# Fitting a nanobody to the helices of ZapA

A helical protein surface poses a mixed chemical problem. Its hydrophobic side chains are best buried against a matching shape, while the charged and polar groups beside them need either a partner or access to water. Our target, an archaeal cell division protein ZapA, offers such a surface, and our binder is a nanobody.

The target sequence: MEIQIKMVSAASEVFNYKKKNPIAIHEEIFQHVSDHIKEQRIRDGHIKLAMIAAAGKAFEIANKNPDLSEKEQLKQFVDHIPEILASIEED

The starting nanobody: QVQLQESGGGLVQAGGSLRLSCAASGQTSSILVIGWFRQAPGKEREFVALIIWVSDVTYYADSVQGRFTISRDNAETTVYLQMNSLKPEDTAVYYCAAEPRSDNPSGSNHIYWGQGTQVTVSS

This is the structural model for those sequences.
Amino acid sequence: MEIQIKMVSAASEVFNYKKKNPIAIHEEIFQHVSDHIKEQRIRDGHIKLAMIAAAGKAFEIANKNPDLSEKEQLKQFVDHIPEILASIEED
Amino acid sequence: QVQLQESGGGLVQAGGSLRLSCAASGQTSSILVIGWFRQAPGKEREFVALIIWVSDVTYYADSVQGRFTISRDNAETTVYLQMNSLKPEDTAVYYCAAEPRSDNPSGSNHIYWGQGTQVTVSS
């Protein structure tokens, strides 16, 4: 049940990638996160889905507010964790 | 590469307080985030709180929000969980866990876990 930690890891990857590649497009971001998931050998589908959703939210935050500090980006991201988890819930 | 040791668990009456410590050693400069998890008998391990190492941003499970505070000592690699207004439902073995930064080369399980510390809250 380490899903929240893995979501933070995925979001951090996006924020760092965007900082180094300010003009990165959606496809580049998700390819980077997909590679990160493979490198960590994540097998659990629920965790993978949460990491992908976290990446999408992080990308959205970075694009909407390009002047946010790292602390502010992460703060906005963690505030969204409950809604992301609710959106990927399975029966 | 990272070793974690929890301490501070024990027996406390409902309404009481405890402070848990998670001491990290080894390659601690690689830590991205430290979290606390807990497991009650017959239940799955559940998330309690996390702190992001470089920013001190925190996040809490709904069940502990407002009662628990995660923090760290800037001079040492120790993370604390201050637990106030304890309830019998908080009874569990508490674990700390560390996620290193993504440049770690190892296999699918990059999270380092402590051995756990028992917290028992009696009514």
């Amino acid at each position: 049940m380490e899903i929240q930690i893995k979501m933070v890891s995925a979001a951090s990857e996006v924020f760092n990638y965007k900082k180094k590649n300010p003009i990165a497009i959606h496809e580049e971001i998700f390819q980077h996160v997909s590679d990160h998931i493979k490198e960590q050998r994540i097998r659990d589908g629920h965790i993978k889905l949460a990491m992908i959703a976290a990446a999408g939210k992080a990308f959205e935050i970075a694009n909407k507010n390009p002047d946010l500090s790292e602390k502010e980006q992460l703060k906005q991201f963690v505030d969204h964790i409950p809604e992301i988890l609710a959106s990927i819930e399975e029966d | 590469q990272v070793q974690l040791q929890e301490s501070g668990g024990g027996l406390v009456q409902a309404g009481g307080s405890l402070r848990l410590s998670c001491a990290a050693s080894g390659q601690t400069s690689s830590i991205l985030v430290i979290g606390w998890f807990r497991q009650a008998p017959g239940k799955e391990r559940e998330f309690v709180a996390l702190i992001i190492w470089v920013s001190d941003v925190t996040y809490y499970a709904d069940s502990v929000q407002g009662r628990f505070t995660i923090s760290r000592d800037n001079a040492e690699t120790t993370v604390y969980l201050q637990m106030n207004s304890l309830k019998p439902e908080d009874t569990a073995v508490y674990y700390c866990a560390a996620e290193p930064r993504s440049d770690n080369p190892s296999g699918s399980n990059h999270i380092y876990w402590g051995q756990g510390t028992q917290v028992t809250v009696s009514s």

Residues are numbered sequentially along each chain, not by an antibody convention. Every structure and outcome here is a computed prediction, and none has been checked at the bench.

At the start, the nanobody's CDR2 loop lies against target V8, L74, V78 and I81. CDR1 and the framework cover the target's first helix, and CDR3 meets its K6, E13 and Q40. Each candidate is built on, and compared with, the best design so far, called the parent sequence.

## CDR2 and the hydrophobic patch

Does Y59->I make the binder less sticky? Yes, far less, by prediction. In the parent sequence, this CDR2 tyrosine rests on target V78, I81 and P82; with isoleucine, no reliable complex emerges. Hydrophobicity alone seems insufficient here, perhaps because a short, branched side chain cannot cover the patch as a ring does.

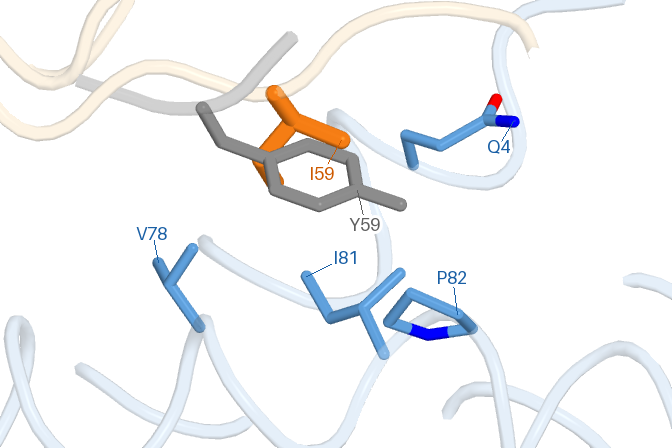
Y59->I beside target Q4, V78, I81 and P82, with the old side chain in gray, the new one in orange and target residues in blue. Each close-up shows one of several predicted models, with close polar atoms joined by dashes; the text follows the consensus of the predictions, so the two can differ.

Gain, loss or no change from L50->I/G107->A? A predicted loss. Binder L50 sits snugly against target Q4 and V8, whereas isoleucine only grazes them and I5. In CDR3, alanine gives up glycine's faint contact with target E39 and R41. Looser packing at 50 is a plausible cause, though this pair cannot establish it.

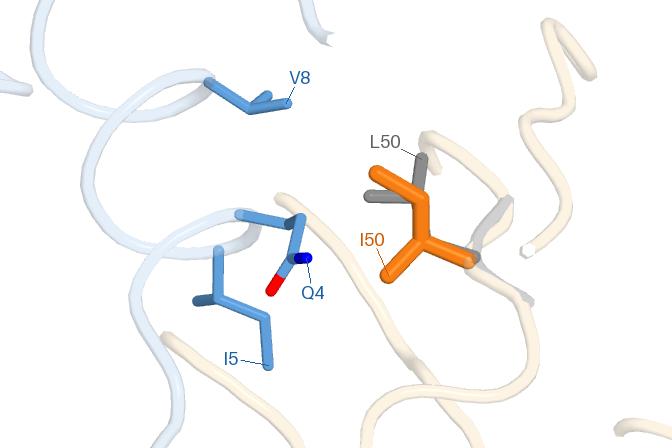
L50->I with target Q4, I5 and V8.

Is I52->N/V54->W/T58->S/Y59->F a good idea or a bad one for binding? A bad one: predicted binding collapses, leaving no dependable pose. Binder I52 normally lies against target V8 and L74, where a polar asparagine would probably be uncomfortable. With three other CDR2 changes present, however, neither it nor the missing hydroxyl at 59 can be singled out.

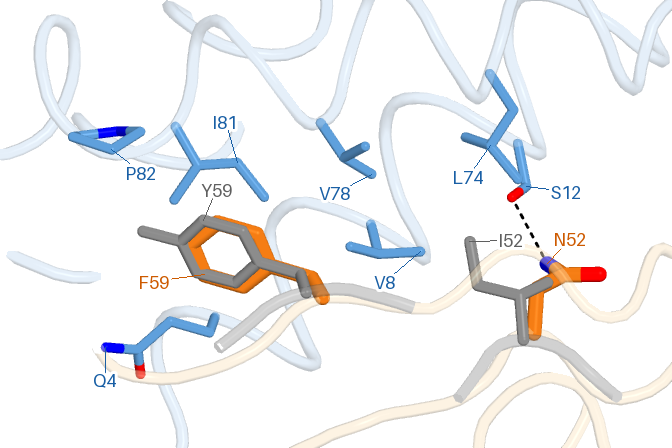
Y59->F and I52->N among target V8, L74, V78, I81 and P82.

With S55->D/Y59->R, does the grip weaken? Yes, the modelled grip is weaker. Binder D55 keeps serine's contact with target K71 but brings a negative charge close to E70. R59 still covers the tyrosine's patch and adds a hydrogen bond to target Q4. Charge repulsion, or a charged group near hydrophobic surface, may outweigh that bond.

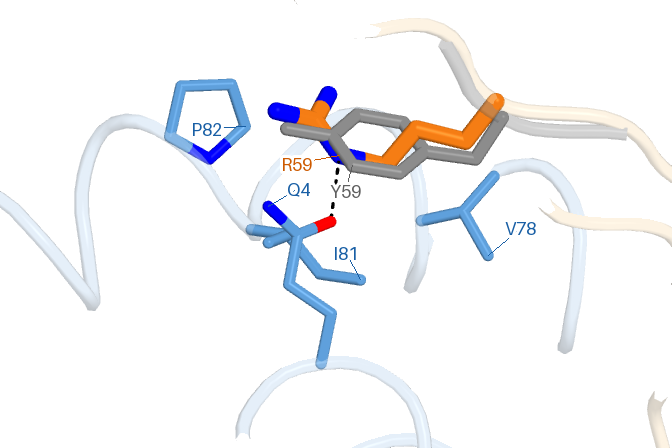
Y59->R with target Q4, V78, I81 and P82.

What does V54->D bring: gain, loss or no change? A predicted gain, and it joins the parent sequence. Neither side chain at this CDR2 position touches the target consistently, so contacts do not explain the result. An exposed position may simply suit a water-loving residue.

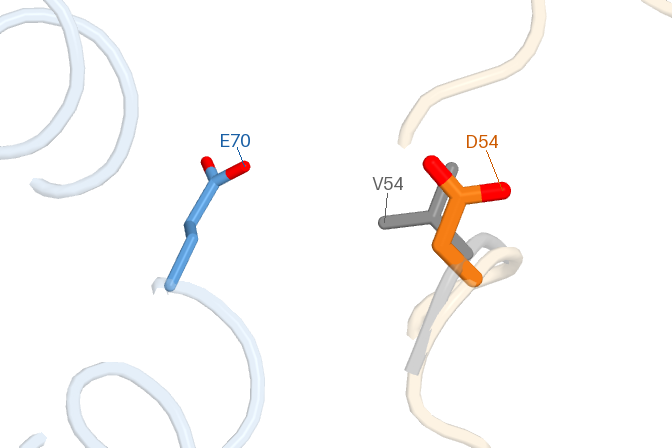
V54->D and target E70.

## Around the target's first helix

How about L32->Y/V57->Y/Y59->Q/S102->N, good idea or bad? Bad, with a steep predicted drop and no convincing complex. The binder's L32 had covered target V8, S9 and S12, V57 had met K75 and V78, Y59 had lain on I81 and P82, and S102 had hydrogen-bonded to E13. Crowding by the new tyrosines is possible, but too much changes to assign blame.

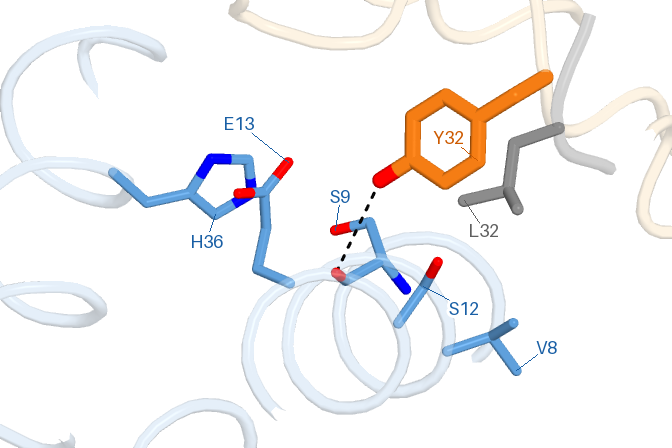
L32->Y near target V8, S9, S12, E13 and H36.

Is the binder less sticky with L50->I alone? Yes, predicted affinity falls. Close packing on target Q4 and V8 again becomes a glancing touch, and although binder I111 picks up target I5, that does not compensate. This isolates position 50 and suggests that shape matters: isoleucine has leucine's atoms but branches nearer the backbone.

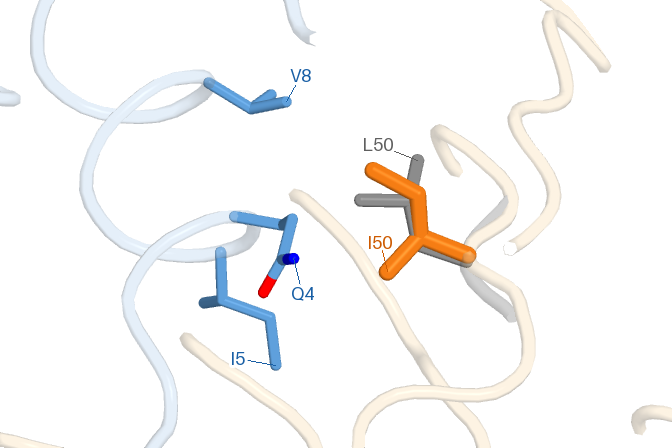
L50->I against target Q4, I5 and V8.

## CDR3 and the polar edge

Gain, loss or no change from S55->A/E99->D? Essentially no change is predicted, so the parent sequence stays. Binder A55 meets target K71 as serine did. The shorter D99 loses hydrogen bonds to target S9 and Q40 but keeps its packing on I5 and its salt bridge with K6. The charge pair may matter more than those hydrogen bonds.

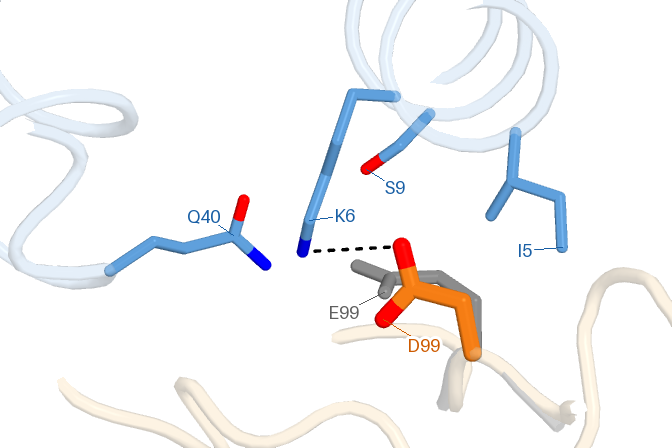
E99->D with target I5, K6, S9 and Q40.

Is N109->P good or bad for binding? Neither, really: modelled binding holds steady, and the change is not kept. Binder N109 only brushes target K6, E39 and Q40, and proline still brushes the latter two. The loop apparently accepts proline's restricted backbone.

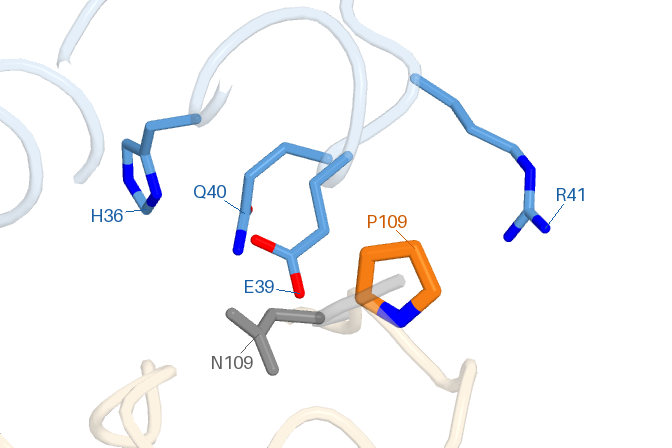
N109->P near target H36, E39, Q40 and R41.

Does N104->A cost any stickiness? No, the candidate is predicted to be about equally sticky, and is set aside. This CDR3 position has no lasting contact with the target before or after, so there is probably little for the amide to contribute.

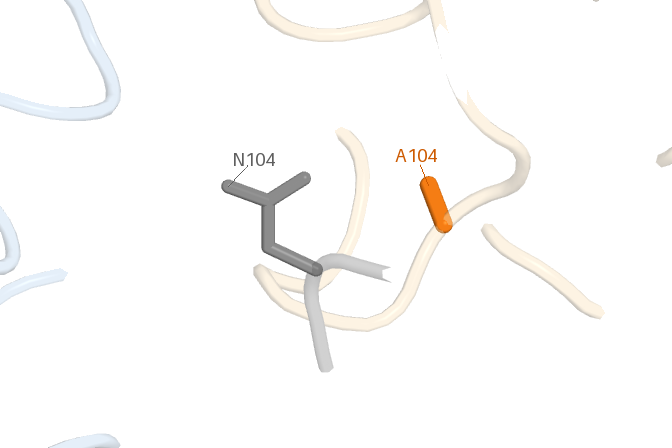
N104->A, with the old binder laid onto the new pose and no target residue close enough to draw.

## The hydrophobic center and its neighbors

Do we gain, lose or stand still with L50->Y/I52->T? We lose heavily in the prediction, which finds no trustworthy binding pose. Binder L50 and I52 both press on target V8, with Q4 on one side and L74 on the other. Tyrosine may overfill this space while threonine makes it more polar, but their effects are not separable.

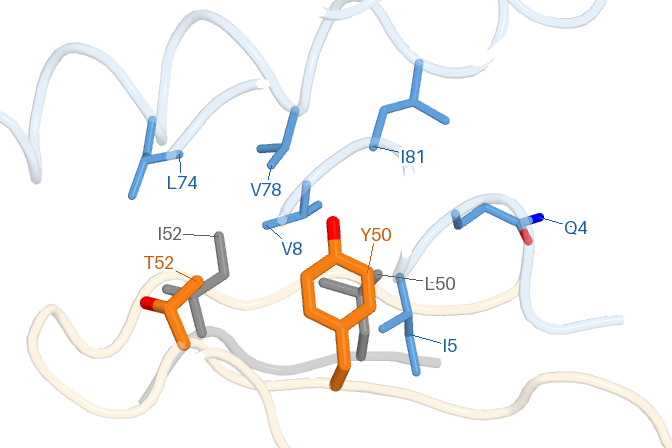
L50->Y and I52->T among target Q4, I5, V8, L74, V78 and I81.

Good idea or bad, L32->V/T58->V? Bad; expected binding drops. In CDR1, valine withdraws from target V8 and S9 and scarcely reaches S12, while position 58 skims target V78 either way. Binder V57 and Y59 add packing on target L74 and V78 without rescuing the candidate. Lost reach at 32 is the likelier explanation, though it is not isolated.

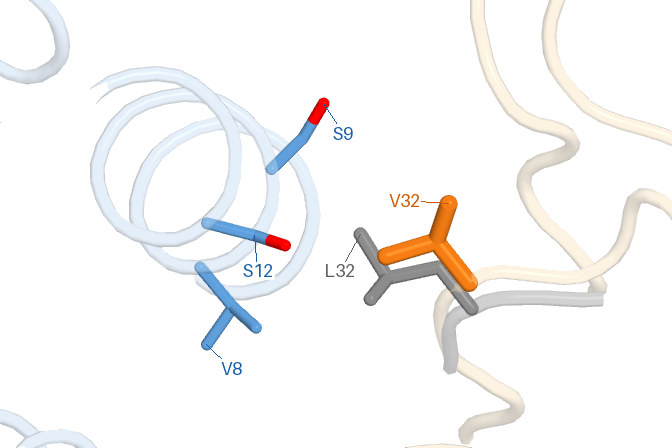
L32->V with target V8, S9 and S12.

Does I52->V/G107->Y loosen the binder's hold? No, the computed hold is about the same, and the parent sequence stands. Binder V52 loses target V8 but retains L74, and the tyrosine in CDR3 finds no stable partner. Position 52 seems to tolerate a slightly smaller side chain that is still hydrophobic.

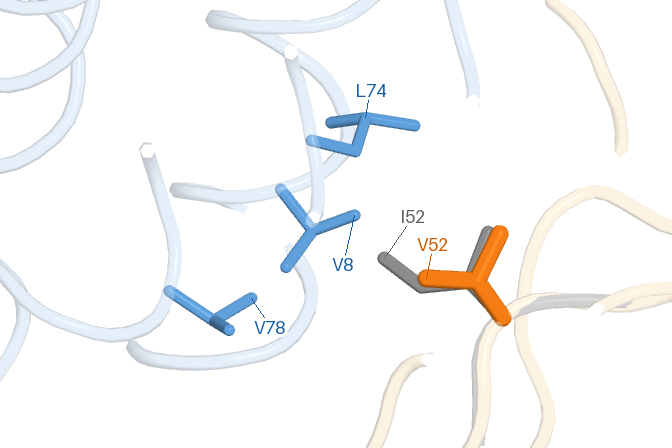
I52->V with target V8, L74 and V78.

Gain, loss or no change from L32->M/S102->I? A loss, as modelled. Binder M32 keeps only target S9 from leucine's footprint. I102 trades the hydrogen bond to target E13 for packing on H36 and Q40, and binder E99 loses its bond to Q40. Either change could be responsible, since one thins the packing and the other removes a carboxylate's partner.

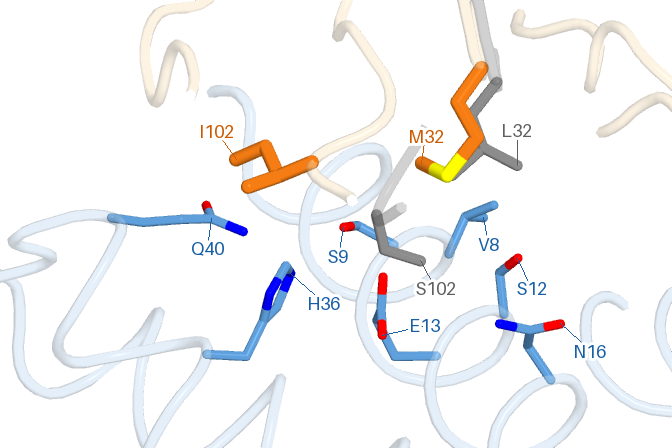
S102->I and L32->M near target V8, S9, S12, E13, H36 and Q40.

Is Y59->H a good or a bad move? Neither: predicted binding is about level, and tyrosine stays. Histidine still rests on target I81 and P82, although binder L50 loses contact with target V8 and I52 with L74. Set beside the isoleucine result, this suggests that a flat ring suits the patch, even a fairly polar one.

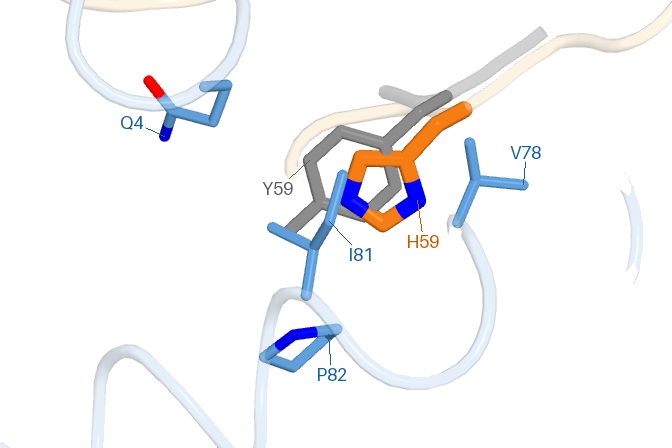
Y59->H with target Q4, V78, I81 and P82.

## The loop margins

With W53->I/H110->G, does the binder become less sticky? No, it is predicted to become stickier, and both changes enter the parent sequence. Binder position 53 makes no regular target contact in either form, and G110 adds only a light touch on target K6. Contacts explain little here; removing bulky rings might help the loops settle.

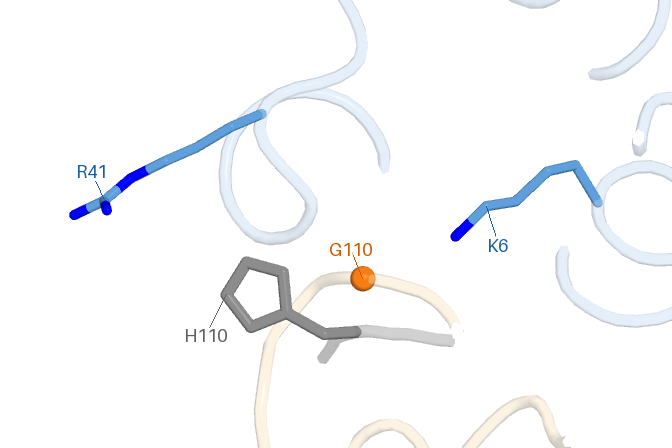
H110->G near target K6 and R41.

Gain, loss or no change from E99->D/R101->K/G107->V/N109->P? A computed gain, and all four CDR3 changes are carried forward. Binder D99 again keeps target I5 and the K6 salt bridge while dropping its hydrogen bonds. P109 gives up packing and a bond to the backbone of target E39, both of which asparagine makes in this parent sequence. Positions 101 and 107 have no persistent contacts.

The gain therefore has no evident source in the contacts. E99->D and N109->P each appeared in neutral candidates earlier, so no single change can take credit. Valine and proline might together stiffen the loop in a useful shape.

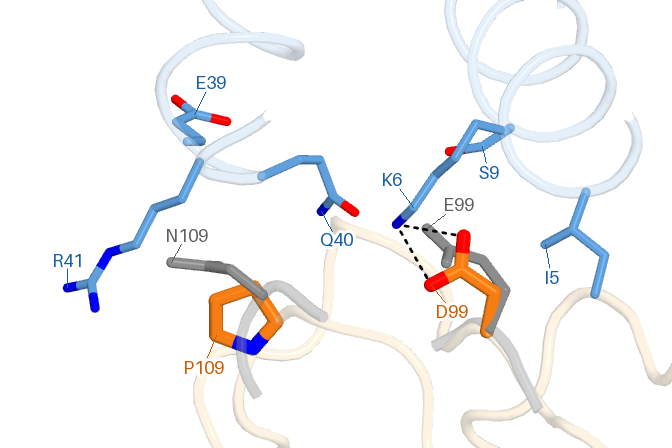
E99->D and N109->P with target I5, K6, S9, E39, Q40 and R41.

Is I111->V a good idea or a bad one? Neither, as predicted affinity hardly moves, and isoleucine is retained. The shorter CDR3 side chain still packs against target E2 but no longer against K6, a contact that appears dispensable.

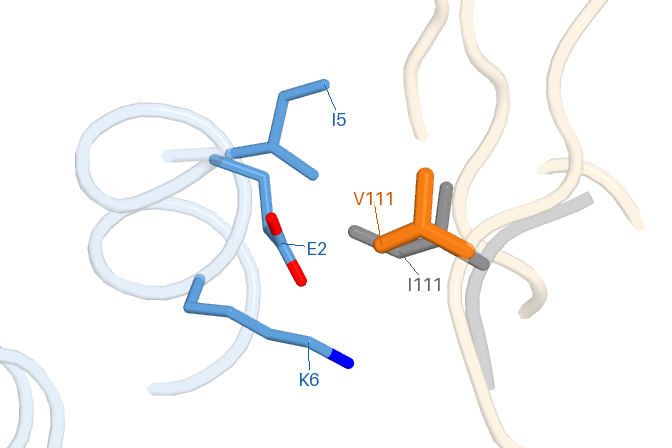
I111->V with target E2, I5 and K6.

Does T58->D make the binder less sticky? No, it is expected to be about as sticky, and the parent sequence is unchanged. Both side chains merely skim target V78. This CDR2 position probably faces enough water to accommodate a charge.

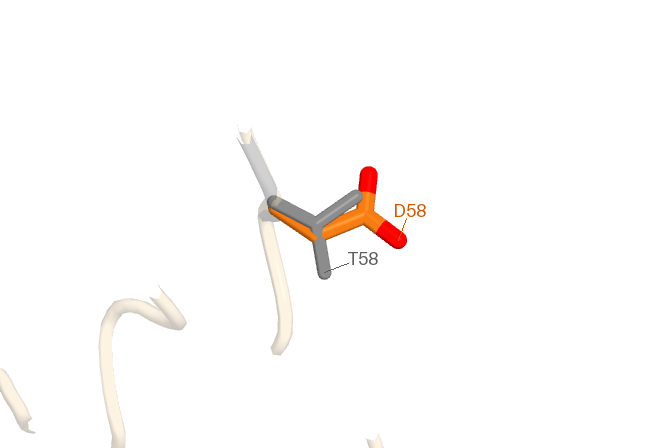
T58->D, with no target residue close enough to draw.

## What ZapA asks of a binder

The best design carries W53->I/V54->D/E99->D/R101->K/G107->V/N109->P/H110->G. It is predicted to bind far better than the starting nanobody, with a confidently modelled interface.

Its sequence: QVQLQESGGGLVQAGGSLRLSCAASGQTSSILVIGWFRQAPGKEREFVALIIIDSDVTYYADSVQGRFTISRDNAETTVYLQMNSLKPEDTAVYYCAADPKSDNPSVSPGIYWGQGTQVTVSS

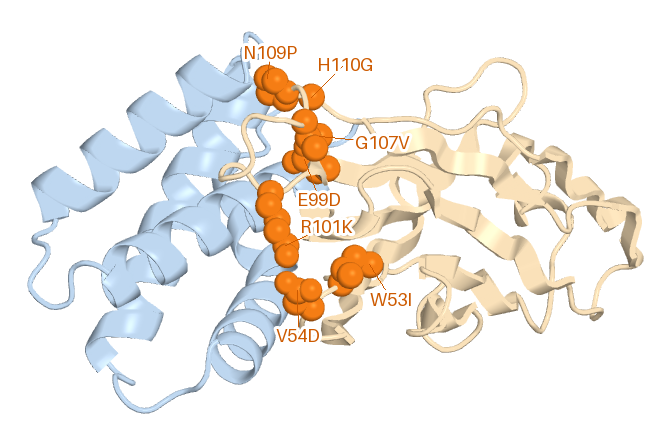
The final complex, with the target in pale blue, the binder in pale orange and side chains that differ from the start as orange spheres.

The predictions favor preserving the binder's hydrophobic center. They prefer leucine at 50 against target Q4 and V8, isoleucine or valine at 52 against L74, and a ring, tyrosine or histidine, at 59 over I81 and P82. Leucine at 32, against target S9 and S12, also looks worth keeping, although it was only changed in combination. Binder V33, F37, F47 and V57 complete the packing but were never varied individually.

At the polar edge, the favored designs have an acidic residue at binder position 99 paired with target K6, and a serine at 102 bonded to target E13. The predicted gains come from candidates that mostly alter the margins of CDR2 and CDR3, including an aspartate at 54, and that leave the center intact.

The models argue against isoleucine at 50 or 59. More tentatively, they disfavor bulky rings at 32, 50 and 57, polar residues at 52, and an acid at 55 beside target E70.